# Mutating a minibinder against a DUF4265 domain-containing protein

The target was a bacterial DUF4265 domain-containing protein.

Target sequence: MEHRMEDKLTLIKVFAGTSSQETVLEELPAEYLSDQKFKLCASPGLALGLAKGDTIKLHPNGDFELIKHGGNFCIQIYKEQPIKEKIEAVESIVKKELSGSLDGFYNGSLAFTAPISNGFHATNHTFNKIRDVLEAEYYYSNIYKNPYDFEDEELVSWARDLD

Starting binder sequence: MKITITDDYNYVAPLELIKSINSDGKPVITFKFYYLNDDGELEVIKQTFPEEMPYENKLRIFYNILKRKFGKVKYSEDGTFYVYDKDKQ

The predicted pose of the binder on its target:
Amino acid sequence: MEHRMEDKLTLIKVFAGTSSQETVLEELPAEYLSDQKFKLCASPGLALGLAKGDTIKLHPNGDFELIKHGGNFCIQIYKEQPIKEKIEAVESIVKKELSGSLDGFYNGSLAFTAPISNGFHATNHTFNKIRDVLEAEYYYSNIYKNPYDFEDEELVSWARDLD
Amino acid sequence: MKITITDDYNYVAPLELIKSINSDGKPVITFKFYYLNDDGELEVIKQTFPEEMPYENKLRIFYNILKRKFGKVKYSEDGTFYVYDKDKQ
């Protein structure tokens, strides 16, 4: 009987942008560590600059500080009303080719995790297939230094070191 | 619709937003960008999003759709897209 991880899991709310001039918070599973510090258990489908395995310090209003990068890409895809069989197919593809996961699906937003050890070339190759299956573009949501300035493609330091 | 030709851009047009209700009864917003095709006819690129999706995500997704179609795109905070159509001669 396996209960121990569930006892440490909590749902946290992180800043994910705005709608109608109001803050949007995204709910994520996380492991409580200490003193408002959490380790993310899933990559977000909306929030930018975060991936599964990251350690953050979380403020009460949902603002966060990245303490430690967790070694994963977060890849986000939006597909209006995706077909269940296609979701299952792309989950199988990311697991088999990248040792990744489909961490969440909500209202057309899909959140994927893939280890950065795969590098960009292998990850792009796999996600080009996933793009074609879903007929929807993919986006690396945690590789940019200024994620809310989507025209600014300056990479975070660990992403510049990848192939 | 105003179309401006520059060294870097072929089109300058505002983002148009239309609110509606989807088949599940939930509010959605459709982003539209109008442009002129090679025959001078008006065409539209559109994408529908849940209203509750953050505006920043809606913009990023739509920007990337335009960038894939046209190649070079710039967005200003006033809601204007500047587009260079890589296929226009």

All structures and binding outcomes here were predicted by computation, and none was measured.

## Gln47Gly + Arg60Ile

The binder's Gln47 grazed target Tyr78, while Arg60, in its first helix, hydrogen-bonded to target Gln76 and lay against Tyr139 and Phe150. Relative to the starting design, this candidate was predicted to associate more weakly.

Gly47 made no lasting contact. Ile60 kept both aromatic neighbors and added target Leu48, but lost the hydrogen bond. Hydrophobic contact may not have replaced arginine's reach and charge, although glycine could also have loosened its strand.

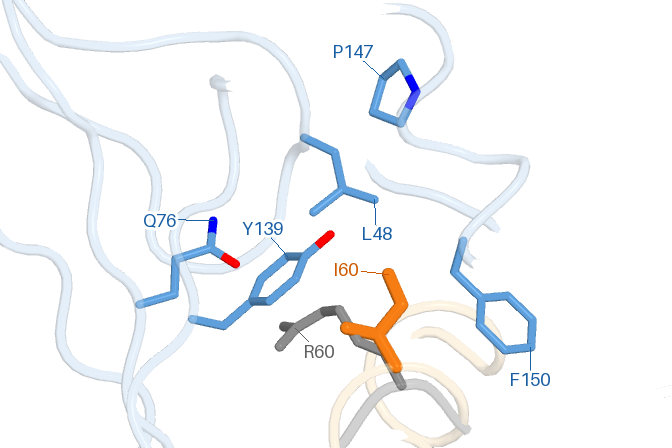
Arg60Ile near target Leu48, Gln76, Tyr139 and Phe150, with the old side chain gray, the new one orange and target residues blue. Dashes in these pictures mark polar contacts in a single prediction; the description keeps to bonds found in a majority of the models.

## Thr48Phe + Glu52His

Binder Thr48, on a strand, touched target Glu80 and bonded to Tyr78 through its backbone. Glu52, in the following loop, hydrogen-bonded to target Tyr106 and Asn107. The predicted effect on binding was detrimental.

Phe48 kept the backbone bond but left Glu80, and His52 merely rested against Asn107. Binder Arg60 also lost its bond to Gln76. Either mutation could have been responsible.

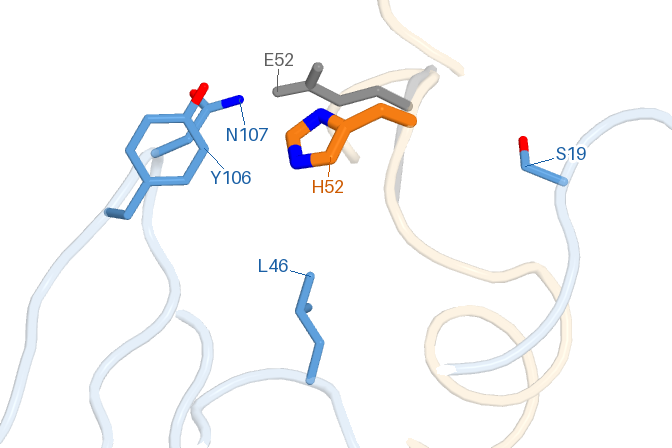
Glu52His beside target Ser19, Tyr106 and Asn107.

## Pro54Met + Tyr75Phe

Just before the helix, binder Pro54 nestled among target Ala16, Gly17, Val24 and Leu46. Binder Tyr75 lay against target Phe150 and made a backbone bond to Glu151. The computed verdict on binding was strongly unfavorable.

Met54 retained only Val24, Phe75 only skimmed Glu151, and the backbone bonds from binder Thr48 and Glu51 disappeared. Proline's compact, rigid ring probably helped seat the loop, though the missing tyrosine hydroxyl may also have mattered.

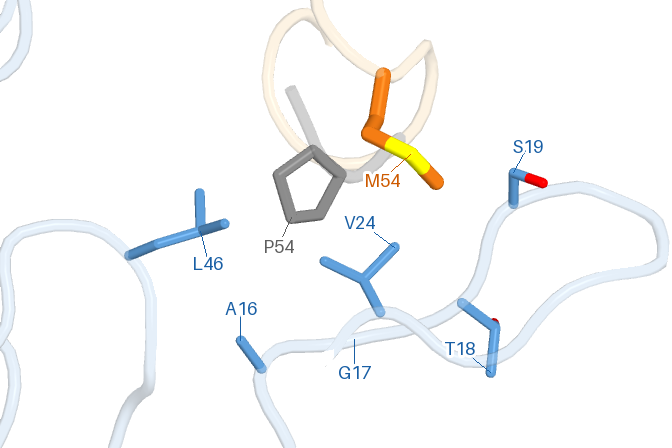
Pro54Met among target Ala16, Gly17, Val24 and Leu46.

## Glu51Lys + Asn57His + Tyr63Ile

Binder Glu51 made a backbone bond to target Ser19, Asn57 hydrogen-bonded to the backbone of target Leu46, and Tyr63 contacted target Phe150 and Glu151. Compared with the best design so far, the mutations weakened the modelled association.

Lys51 hardly reached Ser19, His57 touched Leu46 without bonding, and Ile63 kept only Phe150. Binder Asn64 gained contacts with target Tyr138 and Tyr139, apparently too little compensation. A small amide may fit against the target's backbone better than a ring does.

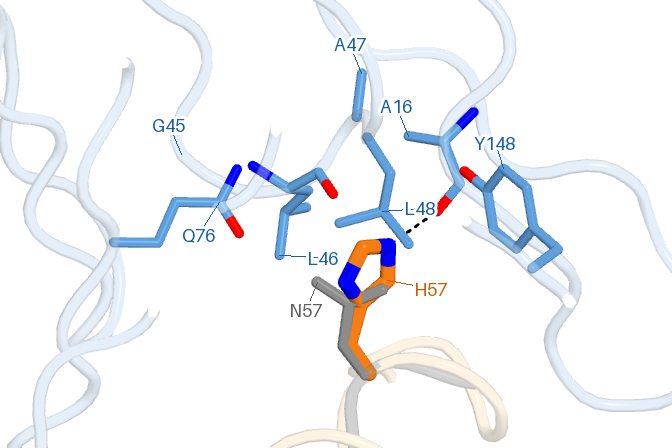
Asn57His near target Gly45, Leu46 and Leu48.

## Phe49Tyr + Leu59Lys

Binder Phe49 leaned on target Tyr78, and Leu59 on target Phe150. The effect on predicted binding was neutral, so neither mutation was kept.

Both replacements preserved those contacts. Tyrosine retains the aromatic ring, and lysine's hydrocarbon stem can probably stand in for leucine while its charge points toward water.

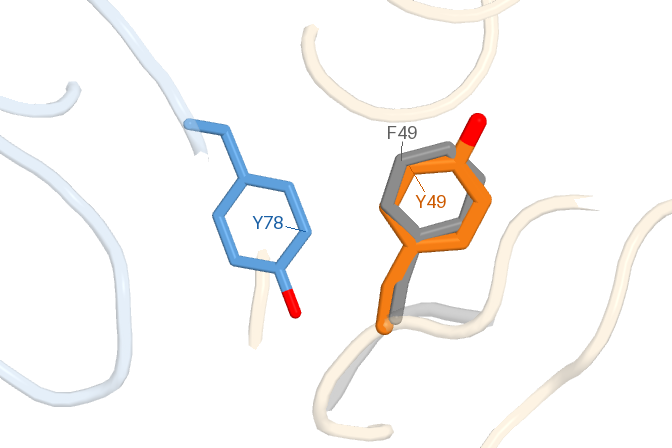
Phe49Tyr beside target Tyr78.

## Phe49Tyr + Arg68Ile

The same mutation at the Tyr78 contact was paired with one at binder Arg68, which formed a salt bridge with target Glu137 but also pressed against the like-charged Arg131. The computed call on binding was neutral, and the pair was set aside.

Tyr49 stayed on Tyr78 and Ile68 touched Glu137. Losing an attraction and a repulsion together may have balanced out. Binder Arg60 also lost its Gln76 bond, suggesting that this bond was dispensable.

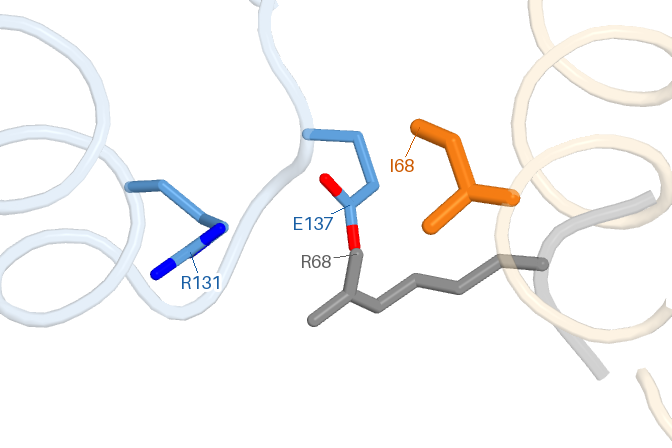
Arg68Ile near target Arg131 and Glu137.

## Phe49Met + Tyr63Asn

These mutations removed the binder rings that met target Tyr78 (Phe49) and target Phe150 and Glu151 (Tyr63). The predicted association was essentially unaltered, and the starting design remained the reference.

Met49 still contacted Tyr78, whereas Asn63 only brushed Phe150. Binder Thr48, Glu51 and Glu52 lost hydrogen bonds, perhaps offset by Asn64 engaging target Tyr138 and Tyr139. Neither ring appeared essential.

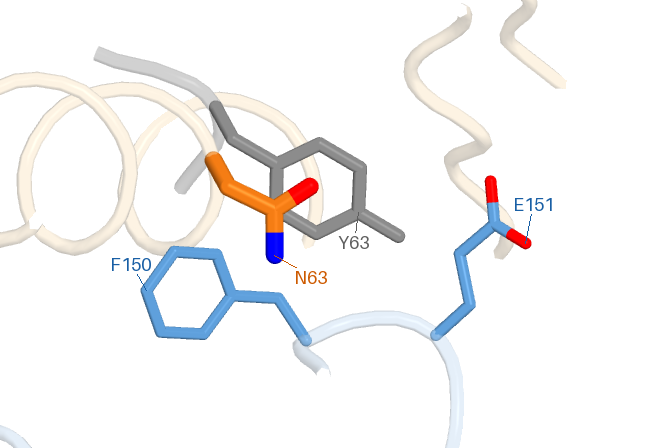
Tyr63Asn beside target Phe150 and Glu151.

## Gln47Asp + Arg60Glu

Acidic residues replaced binder Gln47, at the fringe of target Tyr78, and Arg60, which met target Gln76, Tyr139 and Phe150. The expected effect on binding was severely detrimental.

Asp47 had no stable partner, Glu60 made only glancing contact with target Leu48 and Tyr139, and binder Thr48 lost its hold. Phe150 sits in an acidic loop containing Asp149, Glu151 and Glu153, so a negative charge at position 60 was plausibly repelled.

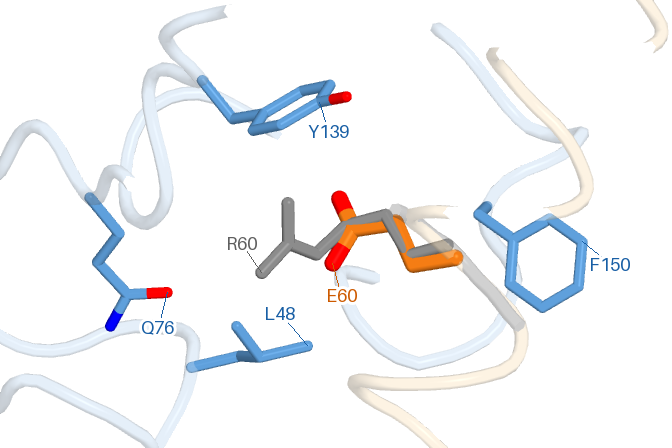
Arg60Glu near target Leu48, Gln76, Tyr139 and Phe150.

## Pro50Phe + Ile61Tyr + Arg68Met

Binder Pro50 and Ile61 both rested on target Tyr78, with Pro50 also touching Asn107. Arg68 lay against target Arg131 and Glu137. The prediction for binding was highly unfavorable.

Phe50 added a backbone bond to Tyr78 and contact with Glu80, and Tyr61 bonded to the backbones of Tyr78 and Glu137. Met68 touched Glu137 without a salt bridge. Meanwhile, binder Thr48 and Glu51 lost their backbone bonds. The bulky rings may have displaced the binder around Tyr78, so new contacts need not mean a better fit.

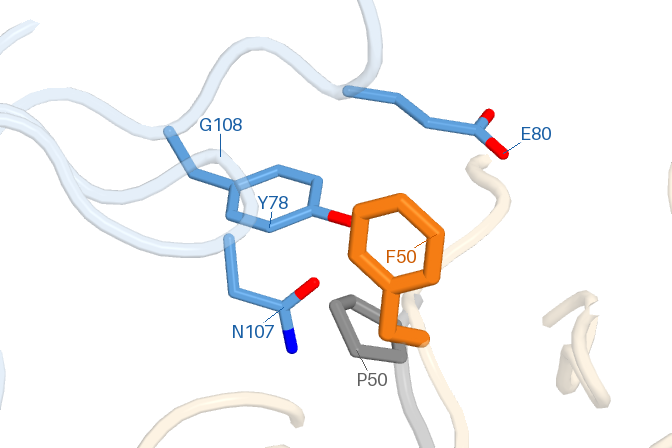
Pro50Phe near target Tyr78, Glu80 and Asn107.

## Asn57Thr + Arg60Asn + Lys67Arg

Along the binder helix, Asn57 bonded to the backbone of target Leu46, Arg60 met target Gln76, Tyr139 and Phe150, and Lys67 formed a salt bridge with target Glu153. Against the best design so far, the modelled association weakened sharply.

Arg67 preserved the salt bridge, and Asn60 bonded to Tyr139 while still touching Phe150. However, Thr57 lost the Leu46 bond and binder Thr48 disengaged. Positions 57 and 60 were the likelier causes, though their effects could not be separated.

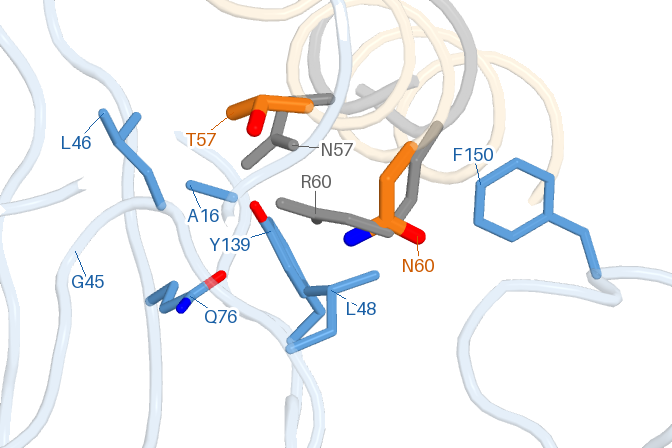
Arg60Asn and Asn57Thr near target Leu46, Gln76, Tyr139 and Phe150.

## Ser23Thr + Asn57Leu + Arg68Leu

Binder Ser23, in a loop, lightly touched target Gln81. Asn57 bonded to target Leu46, and Arg68 paired with target Glu137. The mutations had a large detrimental effect on predicted binding.

Thr23 gained a hydrogen bond to Gln81, while the leucines touched their partners without polar interactions. Thr48's backbone bond also vanished. Since isoleucine had been tolerated at position 68, suspicion fell on Leu57, which resembles asparagine in shape but cannot bond to a backbone through its side chain.

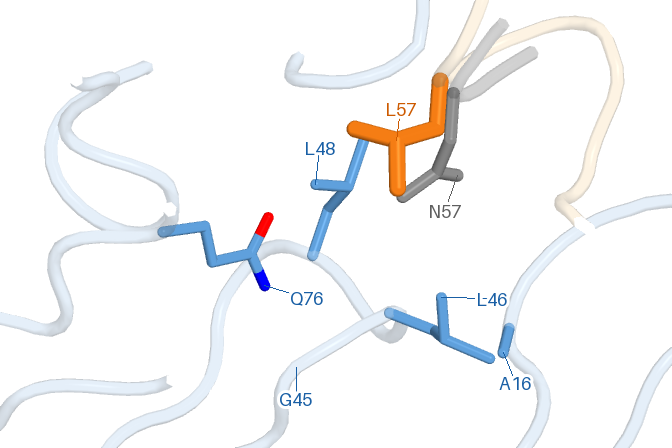
Asn57Leu near target Gly45, Leu46 and Leu48.

## Met53Ala + Arg60Gln

Binder Met53, in the loop before the helix, contacted target Tyr78, while Arg60 reached target Gln76, Tyr139 and Phe150. The computed call on binding was markedly unfavorable.

The candidate could not be placed reliably on the target, so no new contacts could be read. Shortening both side chains may have removed support from separate patches at once.

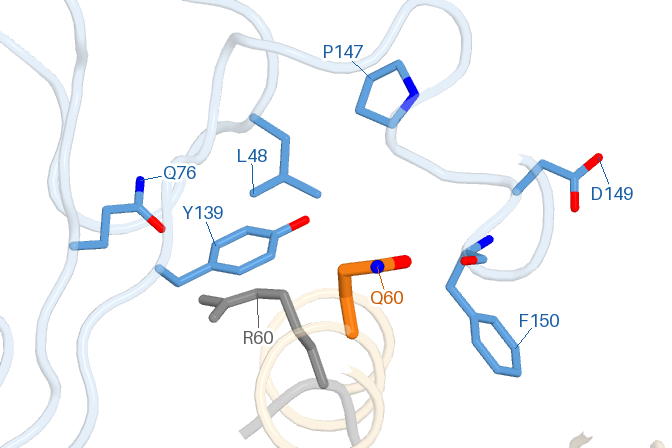
Arg60Gln near target Gln76, Tyr139 and Phe150.

## Met53Phe + Tyr55Ile

Binder Met53 touched only target Tyr78, and Tyr55, at the start of the helix, shared a backbone-to-backbone hydrogen bond with target Thr18. This pair was predicted to strengthen the association, and the candidate became the best design so far.

Phe53 contacted target Leu46, Tyr78, Tyr106, Asn107 and Ser109, and binder Glu52 now also rested on Tyr106. Ile55 kept the Thr18 bond, which needs no particular side chain. The ring probably filled a partly aromatic pocket that methionine had underused, although neither mutation was tried alone.

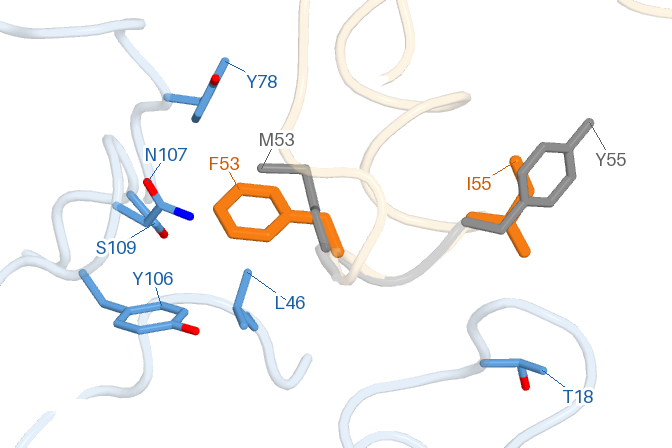
Met53Phe and Tyr55Ile near target Thr18, Leu46, Tyr78, Tyr106, Asn107 and Ser109.

## Leu17Glu + Glu52Ser

In the design carrying Phe53 and Ile55, binder Leu17 had no persistent target contact, while Glu52 bonded to target Tyr106 and Asn107. The predicted effect on binding was neutral, and neither mutation was retained.

Glu17 stayed clear of the target, and Ser52 only skimmed target Ser19, Val24 and Asn107. Binder Phe53 lost contact with Tyr106, Asn107 and Ser109. The contacts did not explain why these losses cost so little.

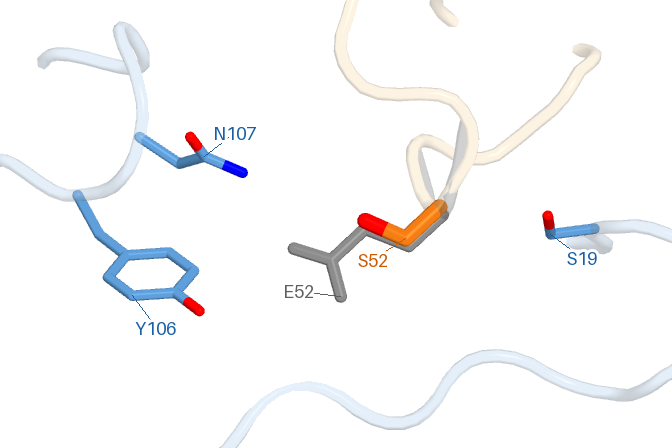
Glu52Ser near target Ser19, Tyr106 and Asn107.

## Asp7Glu + Glu56His + Asn64Leu

Binder Asp7 made no regular target contact. In the helix, Glu56 bonded to target Thr18 and touched Gly17 and Tyr148, while Asn64 grazed target Tyr139. The computed verdict on binding was favorable, and all three mutations were carried forward.

Glu7 remained out of contact. His56 traded Thr18 and Gly17 for bonds to the backbones of target Pro147 and Tyr148, and lay against Tyr148 and Phe150. Leu64 settled against target Glu137 and Tyr139, and binder Phe53 gained a backbone bond to Ser19. Removing a negative charge near the acidic loop and covering Tyr139 could both have helped.

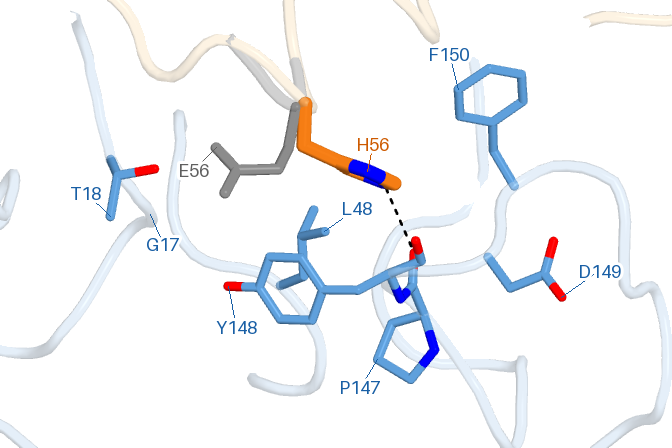
Glu56His near target Thr18, Pro147, Tyr148 and Phe150.

## The resulting design

The best design overall carried Asp7Glu + Met53Phe + Tyr55Ile + Glu56His + Asn64Leu. It was predicted to bind better than the starting design, with a confidently modelled interface.

Final binder sequence: MKITITEDYNYVAPLELIKSINSDGKPVITFKFYYLNDDGELEVIKQTFPEEFPIHNKLRIFYLILKRKFGKVKYSEDGTFYVYDKDKQ

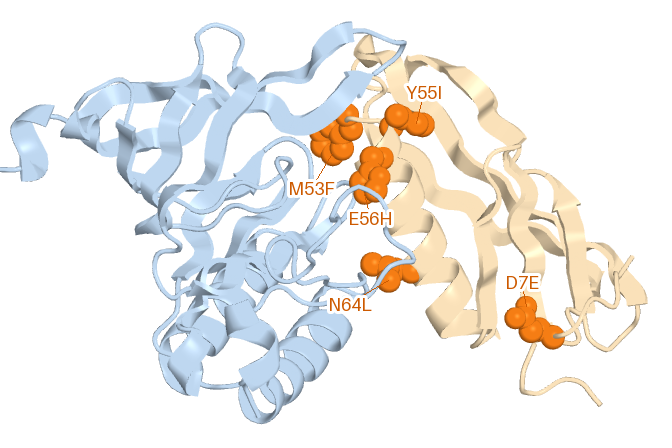
The final complex, with the target pale blue, the binder pale orange and side chains that differ from the start shown as orange spheres.

## What this target wants from a binder

The predictions favored a strand, loop and helix spanning binder positions 48 to 68, supported by Tyr75. Because mutations always came in groups, individual preferences remain inferences.

Around target Tyr78, the favored arrangement was an aromatic ring at binder position 53, with the smaller Pro50 and Ile61 alongside. Compact Pro54 suited the patch at target Ala16, Gly17, Val24 and Leu46, and Asn57 supplied an amide for the Leu46 backbone. Binder positions 48, 51, 53 and 55 contributed backbone hydrogen bonds.

Toward target Tyr139, Tyr148 and Phe150, the predictions favored a hydrogen-bonding ring such as histidine at binder position 56, a long, positive arginine at 60 and hydrophobic leucine at 64. Arg60 had no Gln76 bond in the final design, so its packing and charge probably mattered more. Lys67 paired with target Glu153. Binder positions 49, 52, 59, 63 and 68 each tolerated at least one substitution.

The predictions argued against replacing Asn57 or Arg60, since every candidate that did so fared worse. They also discouraged bulky rings at binder positions 50 and 61 together, exchanging Pro54 and Tyr75 together, and placing negative charge beside the target's acidic loop.